The target is pyrimidine/purine nucleoside phosphorylase from Gammaproteobacteria.

Target sequence: MKESRSLLTFDRTLIFFDGCSLIRDFVDEKGNVITFGFMLKGRFAWLAEKKETFFVVNGHAAFIYGDKKVEAFSDSVVVIPSGTEFTVEVTELLDYRCTYD

Starting nanobody (both chains are numbered sequentially): QVQLQESGGGLVQAGGSLRLSCAASGSSVTIFYAGWYRQAPGKQRELLASIGYLGSTKYADSVKDRFTISRDNAKNTVYLQINSLKPEDTAVYYCNSFLGGRDIDPYRYWGQGTQVTVSS

A model of the two together, with the target as the first chain:
Amino acid sequence: MKESRSLLTFDRTLIFFDGCSLIRDFVDEKGNVITFGFMLKGRFAWLAEKKETFFVVNGHAAFIYGDKKVEAFSDSVVVIPSGTEFTVEVTELLDYRCTYD
Amino acid sequence: QVQLQESGGGLVQAGGSLRLSCAASGSSVTIFYAGWYRQAPGKQRELLASIGYLGSTKYADSVKDRFTISRDNAKNTVYLQINSLKPEDTAVYYCNSFLGGRDIDPYRYWGQGTQVTVSS
Repeated sequence: MKESRSLLTFDRTLIFFDGCSLIRDFVDEKGNVITFGFMLKGRFAWLAEKKETFFVVNGHAAFIYGDKKVEAFSDSVVVIPSGTEFTVEVTELLDYRCTYD
Repeated sequence: QVQLQESGGGLVQAGGSLRLSCAASGSSVTIFYAGWYRQAPGKQRELLASIGYLGSTKYADSVKDRFTISRDNAKNTVYLQINSLKPEDTAVYYCNSFLGGRDIDPYRYWGQGTQVTVSS
């Protein structure tokens, strides 16, 4: 039994909010951007220009947008619609990856 | 306290140019999305150009050949270069931006505006 693996090419590092949020963008073999990120404990305001899908690896946070509050922890998947202003309330350092549509 | 500040307006002769600036103040805030608008007396406020965090831009057809929006993320500032100015460009120019950051609500902010007056 064999696994196939995607190759990722590093694109950039972005640091937000005095270091409380660090992201690294990679590009897959098809040209799609994949973000790997960390958010420290705290409350952060974000904007999803495109639809964002968060795949949480570790940590604990609430994603808040509109009238929704979505709790997230290991293996949680959170989808934020395009054009959405949202808050992430991080109670335990959030380790995640994010894809865009 | 988080604020947006426009600057760079003034009196200029027709055919001239100005560079308008919109800067966000406050530690731990970022301009994620910004638009430049203008409003002449007795008219509705109109969107001229917008820019996303990674630099994608959109322009109103009326200005796309004369105006250029840009940003400097290190300075947390968005610019509007306005060229070949005409008397009908006379207006108050406003910046409207979505500010992200720590310990703020996700909100769109308006600046106070900067006056551009174009003399013939």

All structures and binding effects here are computed estimates, and none has been tested experimentally.

## Step 1: F32D+D103Y

Re: F32D+D103Y on this binder, it is predicted to bind far more loosely than the parent sequence, meaning the best design so far. The binder's Phe32, in CDR1, rests against the target's Phe16, Phe17, Trp46 and Leu47, while Asp103 in CDR3 makes a backbone-to-backbone hydrogen bond with target Arg43. The variant has no reliable modeled placement. A carboxylate in that greasy patch is the obvious suspect, though Tyr103 may contribute.

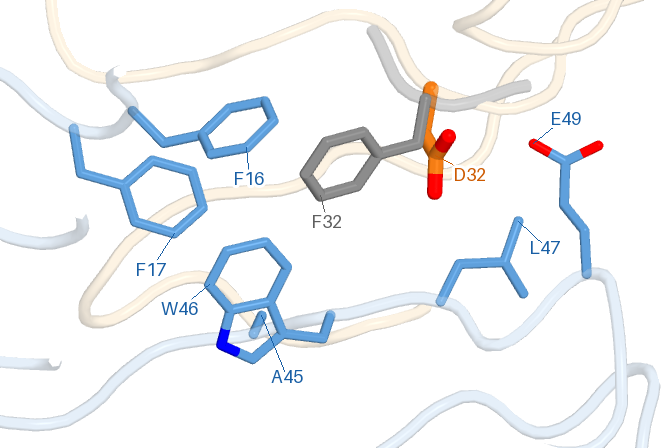
F32D overlaid on the parent's pose near target Phe16, Phe17, Trp46 and Leu47, with the old side chain gray, the new one orange and target residues blue. Dashes in these pictures mark polar contacts in a single prediction; the text follows the consensus of the predictions, so the two can differ.

## Step 2: G100R+G101T

G100R+G101T vs. the parent sequence: much weaker in the prediction. Both glycines are in CDR3, where Gly100 grazes the target's Phe17 and Ala45, and Gly101 hydrogen-bonds to Ala45 through both backbones. No dependable binding mode emerges after the swaps. Glycine permits close approaches and unusual backbone angles, so side chains here may distort the loop.

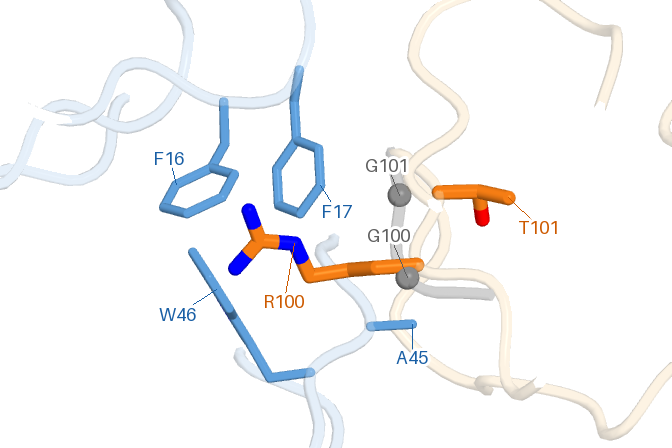
G100R+G101T overlaid on the parent's pose beside target Phe17 and Ala45.

## Step 3: G100W+R102W

Bottom line on G100W+R102W: far poorer predicted binding. The binder's Gly100 only brushes the target, whereas Arg102, also in CDR3, lies against target Cys20 and Phe44. Tryptophan might seem suited to those nonpolar neighbors, but this variant's position on the target is uncertain. Two rigid indoles may be more than the loop can fit.

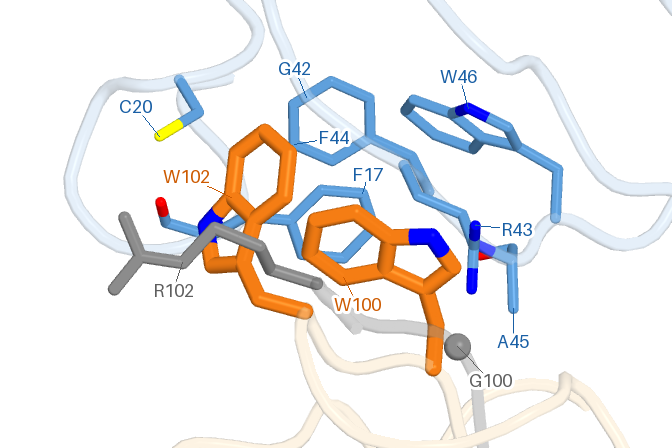
G100W+R102W overlaid on the parent's pose near target Phe17, Cys20, Phe44 and Ala45.

## Step 4: F32L+F98L

Re: F32L+F98L, expect a much looser grip on the target. The binder's Phe32 and its CDR3 residue Phe98 both lean on target Trp46 and Leu47, and Phe98 also reaches Glu85. With leucines, no trustworthy complex is modeled. Leucine is hydrophobic but lacks a broad, flat face, which suggests that shape matters at one or both positions.

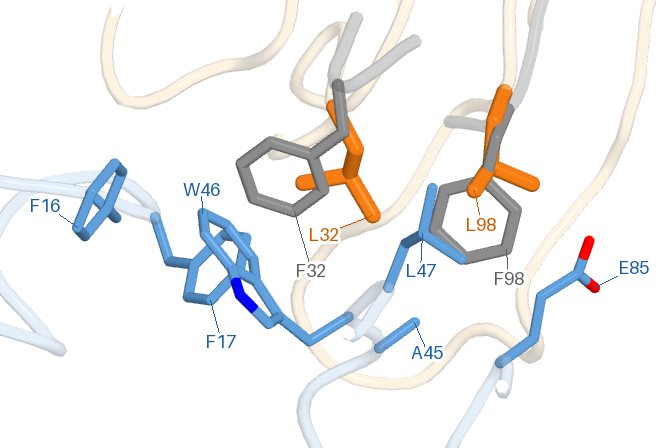
F32L+F98L with target Phe16, Phe17, Trp46, Leu47 and Glu85.

## Step 5: F98Y+Y107R

F98Y+Y107R vs. the parent sequence: predicted to be far weaker. The binder's Phe98 gains a hydroxyl beside target Trp46, Leu47 and Glu85, and CDR3's Tyr107, which just skims Glu85, becomes positive. Either could in principle pair with the glutamate, yet the variant finds no convincing placement. Burying the hydroxyl may be costly, but the swaps cannot be separated.

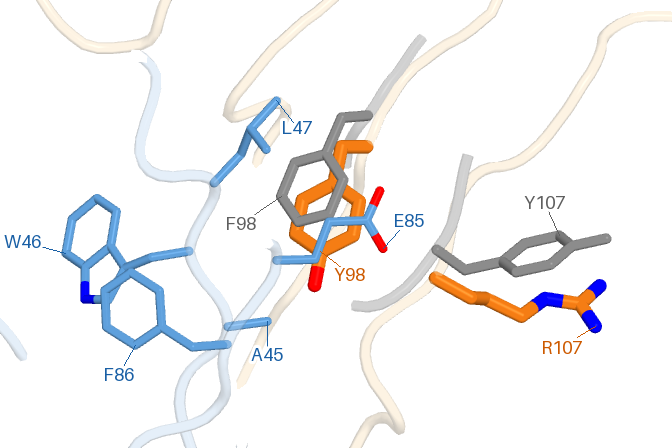
F98Y+Y107R beside target Trp46, Leu47 and Glu85.

## Step 6: S27H+T30I

Bottom line on S27H+T30I: poorer binding is expected. In CDR1, Ser27 hardly meets the target's Asp18, while His27 hydrogen-bonds to it. The binder's Thr30 sits against target Phe16, and Ile30 extends that contact to Phe17. Both look like gains, so the contacts do not explain the loss.

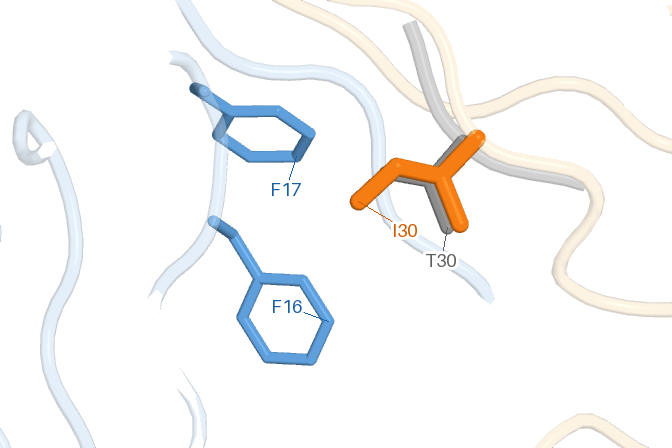
T30I next to target Phe16 and Phe17.

## Step 7: F98W

Re: F98W on this binder, modeled binding is far looser. This swap comes alone, so the loss belongs to position 98. Phenylalanine nestles against the target's Trp46, Leu47 and Glu85, whereas tryptophan leaves the binding mode unresolved. Together with the leucine and tyrosine variants, this suggests a site closely fitted to a plain phenyl ring.

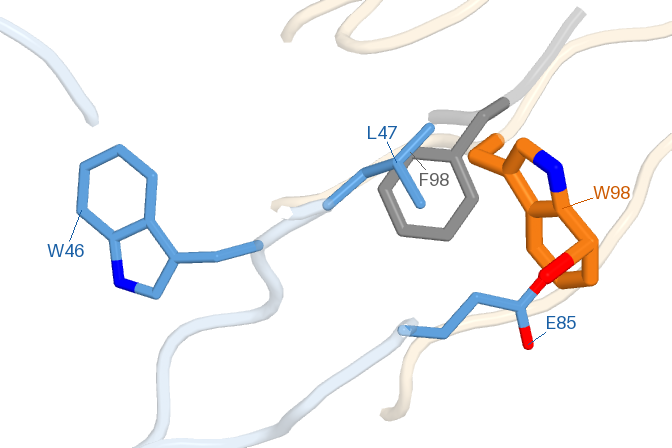
F98W with target Trp46, Leu47 and Glu85.

## Step 8: Y33K

Y33K vs. the parent sequence: stronger, by prediction. Tyr33 in CDR1 makes only glancing contact with the target's Leu47, and lysine lightly touches both Leu47 and Glu49. A hydrocarbon stem with a positive tip suits a leucine next to a glutamate, so charge attraction is a plausible reason, although no salt bridge appears at this stage. Y33K joins the parent sequence.

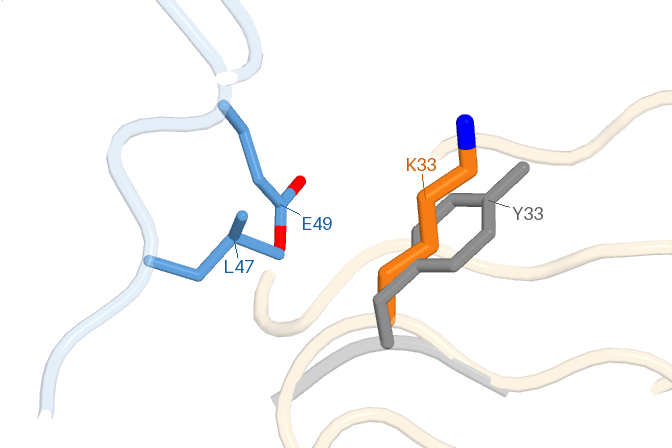
Y33K beside target Leu47 and Glu49.

## Step 9: F98L+P106I

Bottom line on F98L+P106I: much poorer binding in the model. In the parent sequence, Phe98 contacts target Leu47 and Glu85, and Pro106 in CDR3 rests on target Ala45 and Glu85. The variant cannot be placed with any certainty. Losing proline may loosen the loop, but losing the phenyl ring could be enough by itself.

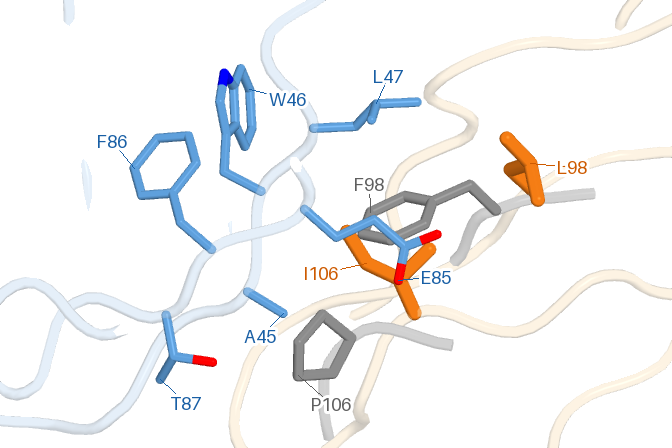
F98L+P106I near target Ala45, Leu47 and Glu85.

## Step 10: S27G+F98L

Re: S27G+F98L, the binder is expected to hold on far more loosely. Its Ser27 now hydrogen-bonds to the target's Asp18, and glycine makes that part of CDR1 floppier, while Leu98 removes the ring facing target Leu47 and Glu85. No clear pose results. F98L has fared badly with three different partners, making it the likely common cause, though it is never tested alone.

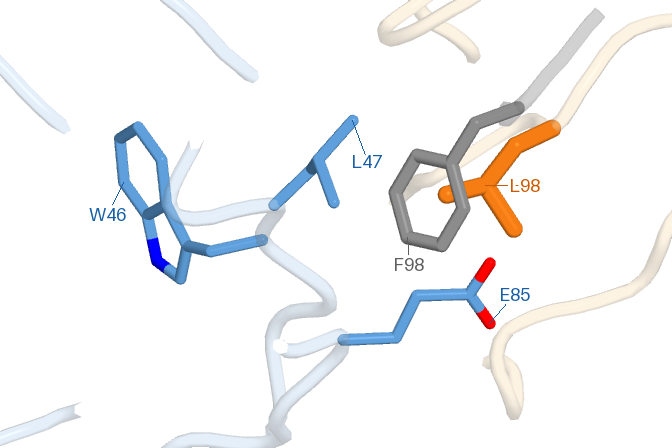
F98L with target Trp46, Leu47 and Glu85.

## Step 11: K33S+S56D

K33S+S56D vs. the parent sequence: weaker predicted binding. Like lysine, the binder's Ser33 only brushes target Leu47 and Glu49, and position 56 in CDR2 has no lasting contact as either serine or aspartate. The contacts therefore say little. The pair makes the binder more negative, which may be unwelcome near Glu49 and would fit the benefit of Y33K.

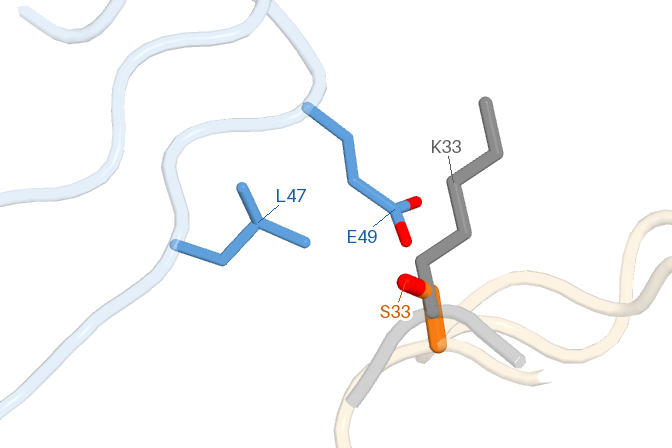
K33S beside target Leu47 and Glu49.

## Step 12: S28L+R108W

Bottom line on S28L+R108W: improved binding is predicted. Leu28 in CDR1 lies against the target's Phe17, as serine did, but offers that ring more nonpolar surface. In CDR3, Arg108 only skimmed target Glu85, whereas Trp108 hydrogen-bonds to it, presumably through the indole NH. The binder's Lys33 also settles onto target Leu47. Either swap could be responsible, and both carry forward.

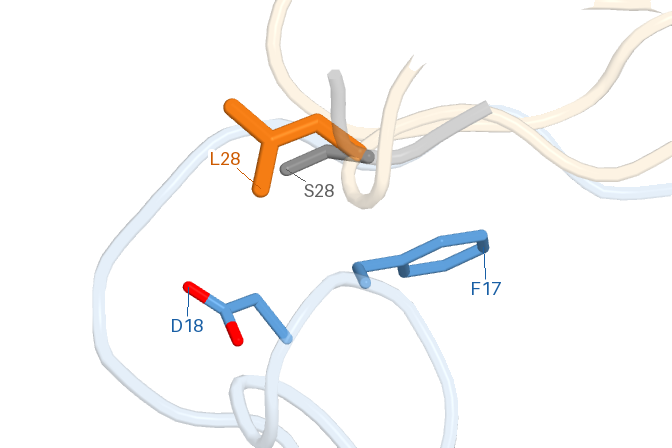
S28L next to target Phe17 and Asp18.

## Step 13: D103Q+D105E

Re: D103Q+D105E on this binder, predicted binding is much looser. Both CDR3 positions face the target's Arg43. Gln103 keeps the backbone-to-backbone bond but drops a further backbone hydrogen bond, and Glu105 retains the salt bridge Asp105 made. Elsewhere, binder Ile104 loses its hydrogen bond to Arg43, and Ser27 stops pressing against target Asp18. The longer side chains may shift the loop, a cost the salt bridge does not offset.

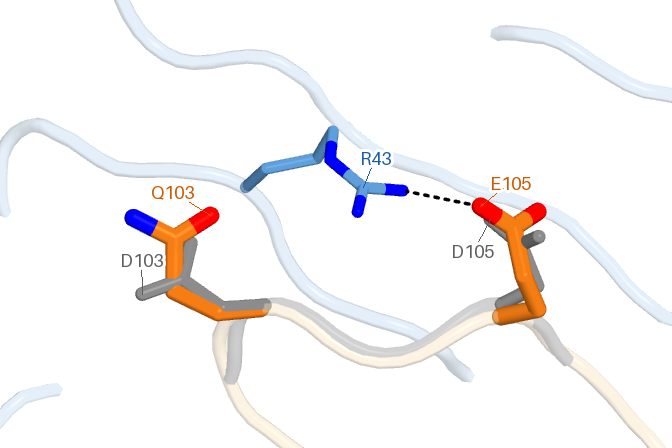
D103Q+D105E around target Arg43.

## Step 14: S27Y+I104Q

S27Y+I104Q vs. the parent sequence: far weaker as modeled. The binder's Ser27 sits against target Asp18 with their backbones hydrogen-bonded, while Tyr27 has no stable contact. Gln104 gives up isoleucine's backbone bond to target Arg43 and merely grazes Arg43 and Ala45, and binder Pro106 leaves target Glu85. New hydrogen bonds from binder Thr30 to target Phe17 and binder Leu54 to target Arg12 apparently cannot make up for these losses.

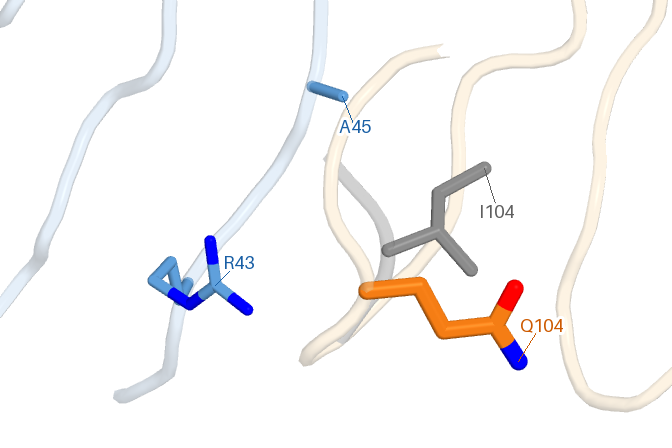
I104Q beside target Arg43 and Ala45.

## Step 15: S27I+G101W

Bottom line on S27I+G101W: much poorer binding is expected. Both binder positions make main-chain hydrogen bonds, Ser27 to target Asp18 and Gly101 to target Ala45. With the larger residues, the model offers no credible arrangement. Such bonds need the chains to come close, and bulk at either position could prevent that.

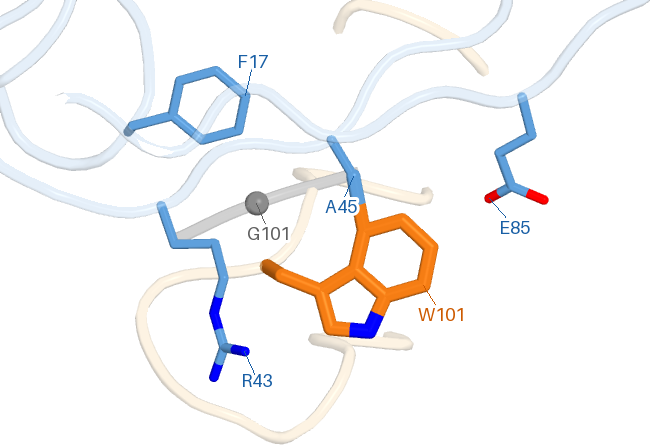
G101W near target Phe17, Arg43, Ala45 and Glu85.

## Step 16: R102K+D105G

Re: R102K+D105G, the binder is predicted to grip the target more tightly. Lys102 stays against target Cys20 and Phe44 but lacks arginine's hydrogen bond to the backbone of target Lys41. Gly105 gives up the salt bridge with target Arg43 and just brushes Ala45, and binder Ile104 loses its bond to Arg43.

In exchange, binder Pro106 gains contact with target Phe86, and Trp108 settles against Glu85. Glycine's flexibility may let CDR3 seat better, though neither swap is isolated. Both enter the parent sequence.

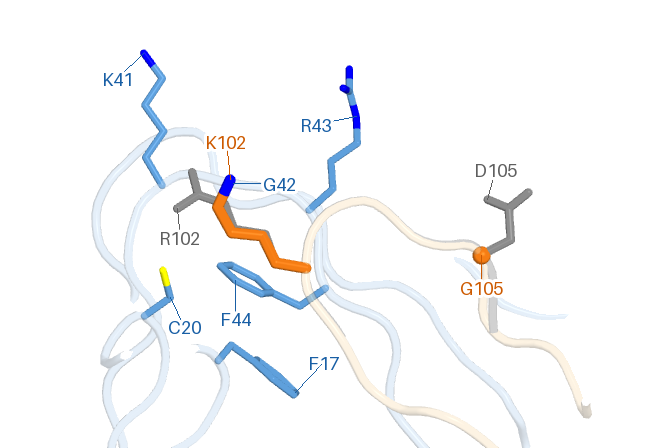
R102K+D105G with target Cys20, Lys41, Arg43 and Phe44.

## Step 17: G101Y+I104P

G101Y+I104P vs. the parent sequence: much weaker, going by the prediction. The binder's Gly101 is bonded to the backbone of target Ala45, which Ile104 now only grazes. The variant has no well-defined pose. Tyrosine adds bulk at a close approach, while proline restricts the backbone and removes an amide NH, so either could upset CDR3.

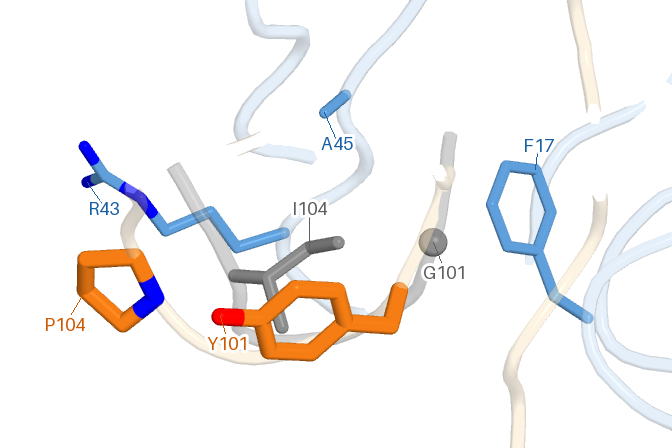
G101Y+I104P near target Phe17, Arg43 and Ala45.

## Step 18: G100L+G101I

Bottom line on G100L+G101I: far poorer modeled binding. The binder's Leu100 presses against target Phe17, Ala45 and Trp46, much more than glycine did, but Ile101 loses the backbone bond to Ala45 and only skims Phe17. Binder Thr30 and Lys102 gain contacts with target Phe17, and Tyr53 with Trp46, while Ser27 and Leu28 lose their hold on target Asp18 and Phe17. The extra hydrophobic contact seems a bad trade for backbone pairing.

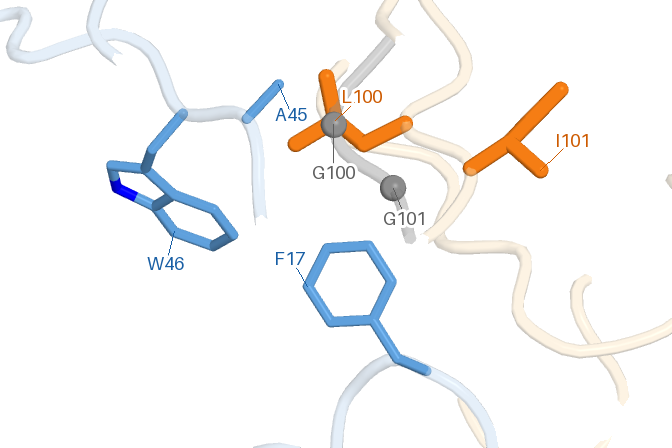
G100L+G101I with target Phe17, Ala45 and Trp46.

## Step 19: Y53L+L54F

Re: Y53L+L54F on this binder, it is predicted to bind about as well as the parent sequence. In CDR2, Tyr53 covers target Leu14 and Phe16, whereas Leu53 reaches only Phe16. Phe54 keeps leucine's contact with target Arg12 and picks up Leu14. The ring in effect moves over one position, and similar coverage probably explains the tie. The parent sequence stays unchanged.

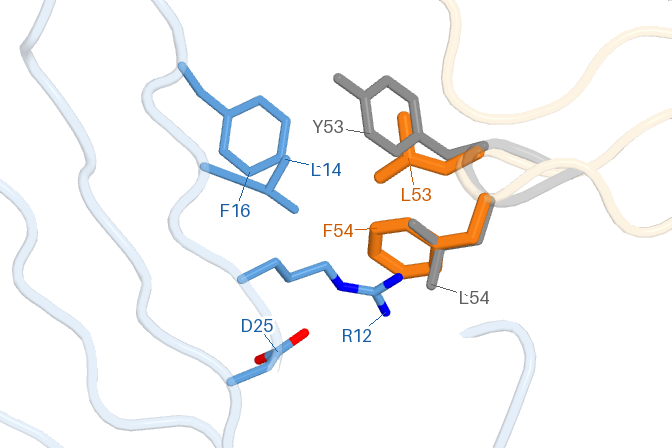
Y53L+L54F beside target Arg12, Leu14 and Phe16.

## What the predictions favor

The best design is the one from step 16. It carries S28L+Y33K+R102K+D105G+R108W, has a well-defined modeled interface, and is predicted to bind far better than the starting nanobody.

Final sequence: QVQLQESGGGLVQAGGSLRLSCAASGSLVTIFKAGWYRQAPGKQRELLASIGYLGSTKYADSVKDRFTISRDNAKNTVYLQINSLKPEDTAVYYCNSFLGGKDIGPYWYWGQGTQVTVSS

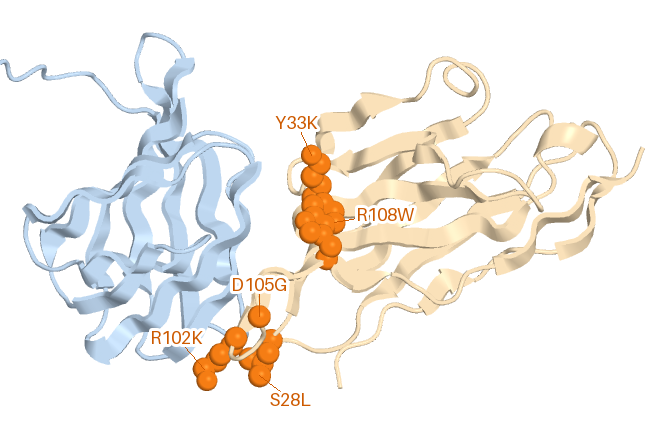
The whole final complex, with the target pale blue, the binder pale orange and side chains that differ from the start as orange spheres.

The predictions favor flat aromatic rings against the target's hydrophobic patch: binder Phe32 on Phe16, Phe17 and Trp46, and binder Phe98 on Trp46, Leu47 and Glu85. The binder's Leu28 and Thr30 border this patch. CDR2 covers target Arg12, Leu14 and Phe16, and tolerates an exchange of aromatic and aliphatic residues.

They also favor backbone pairing, from binder Ser27, Gly101 and Asp103 to target Asp18, Ala45 and Arg43 respectively. Small residues appear to suit positions 27, 100 and 101, although that evidence comes from paired swaps.

Around the edges, long side chains with both nonpolar surface and a polar group do well. In the final model, binder Lys33 lies along target Leu47 and forms a salt bridge with Glu49, Lys102 rests on target Cys20 and Phe44, and Trp108 both contacts and hydrogen-bonds to target Glu85. Binder Pro106 covers target Ala45, Glu85 and Phe86, while a salt bridge from position 105 to target Arg43 looks dispensable.

On these predictions, avoid replacing either phenylalanine, adding bulk at the binder's Gly100 and Gly101, or giving up those backbone pairings for extra side-chain contact.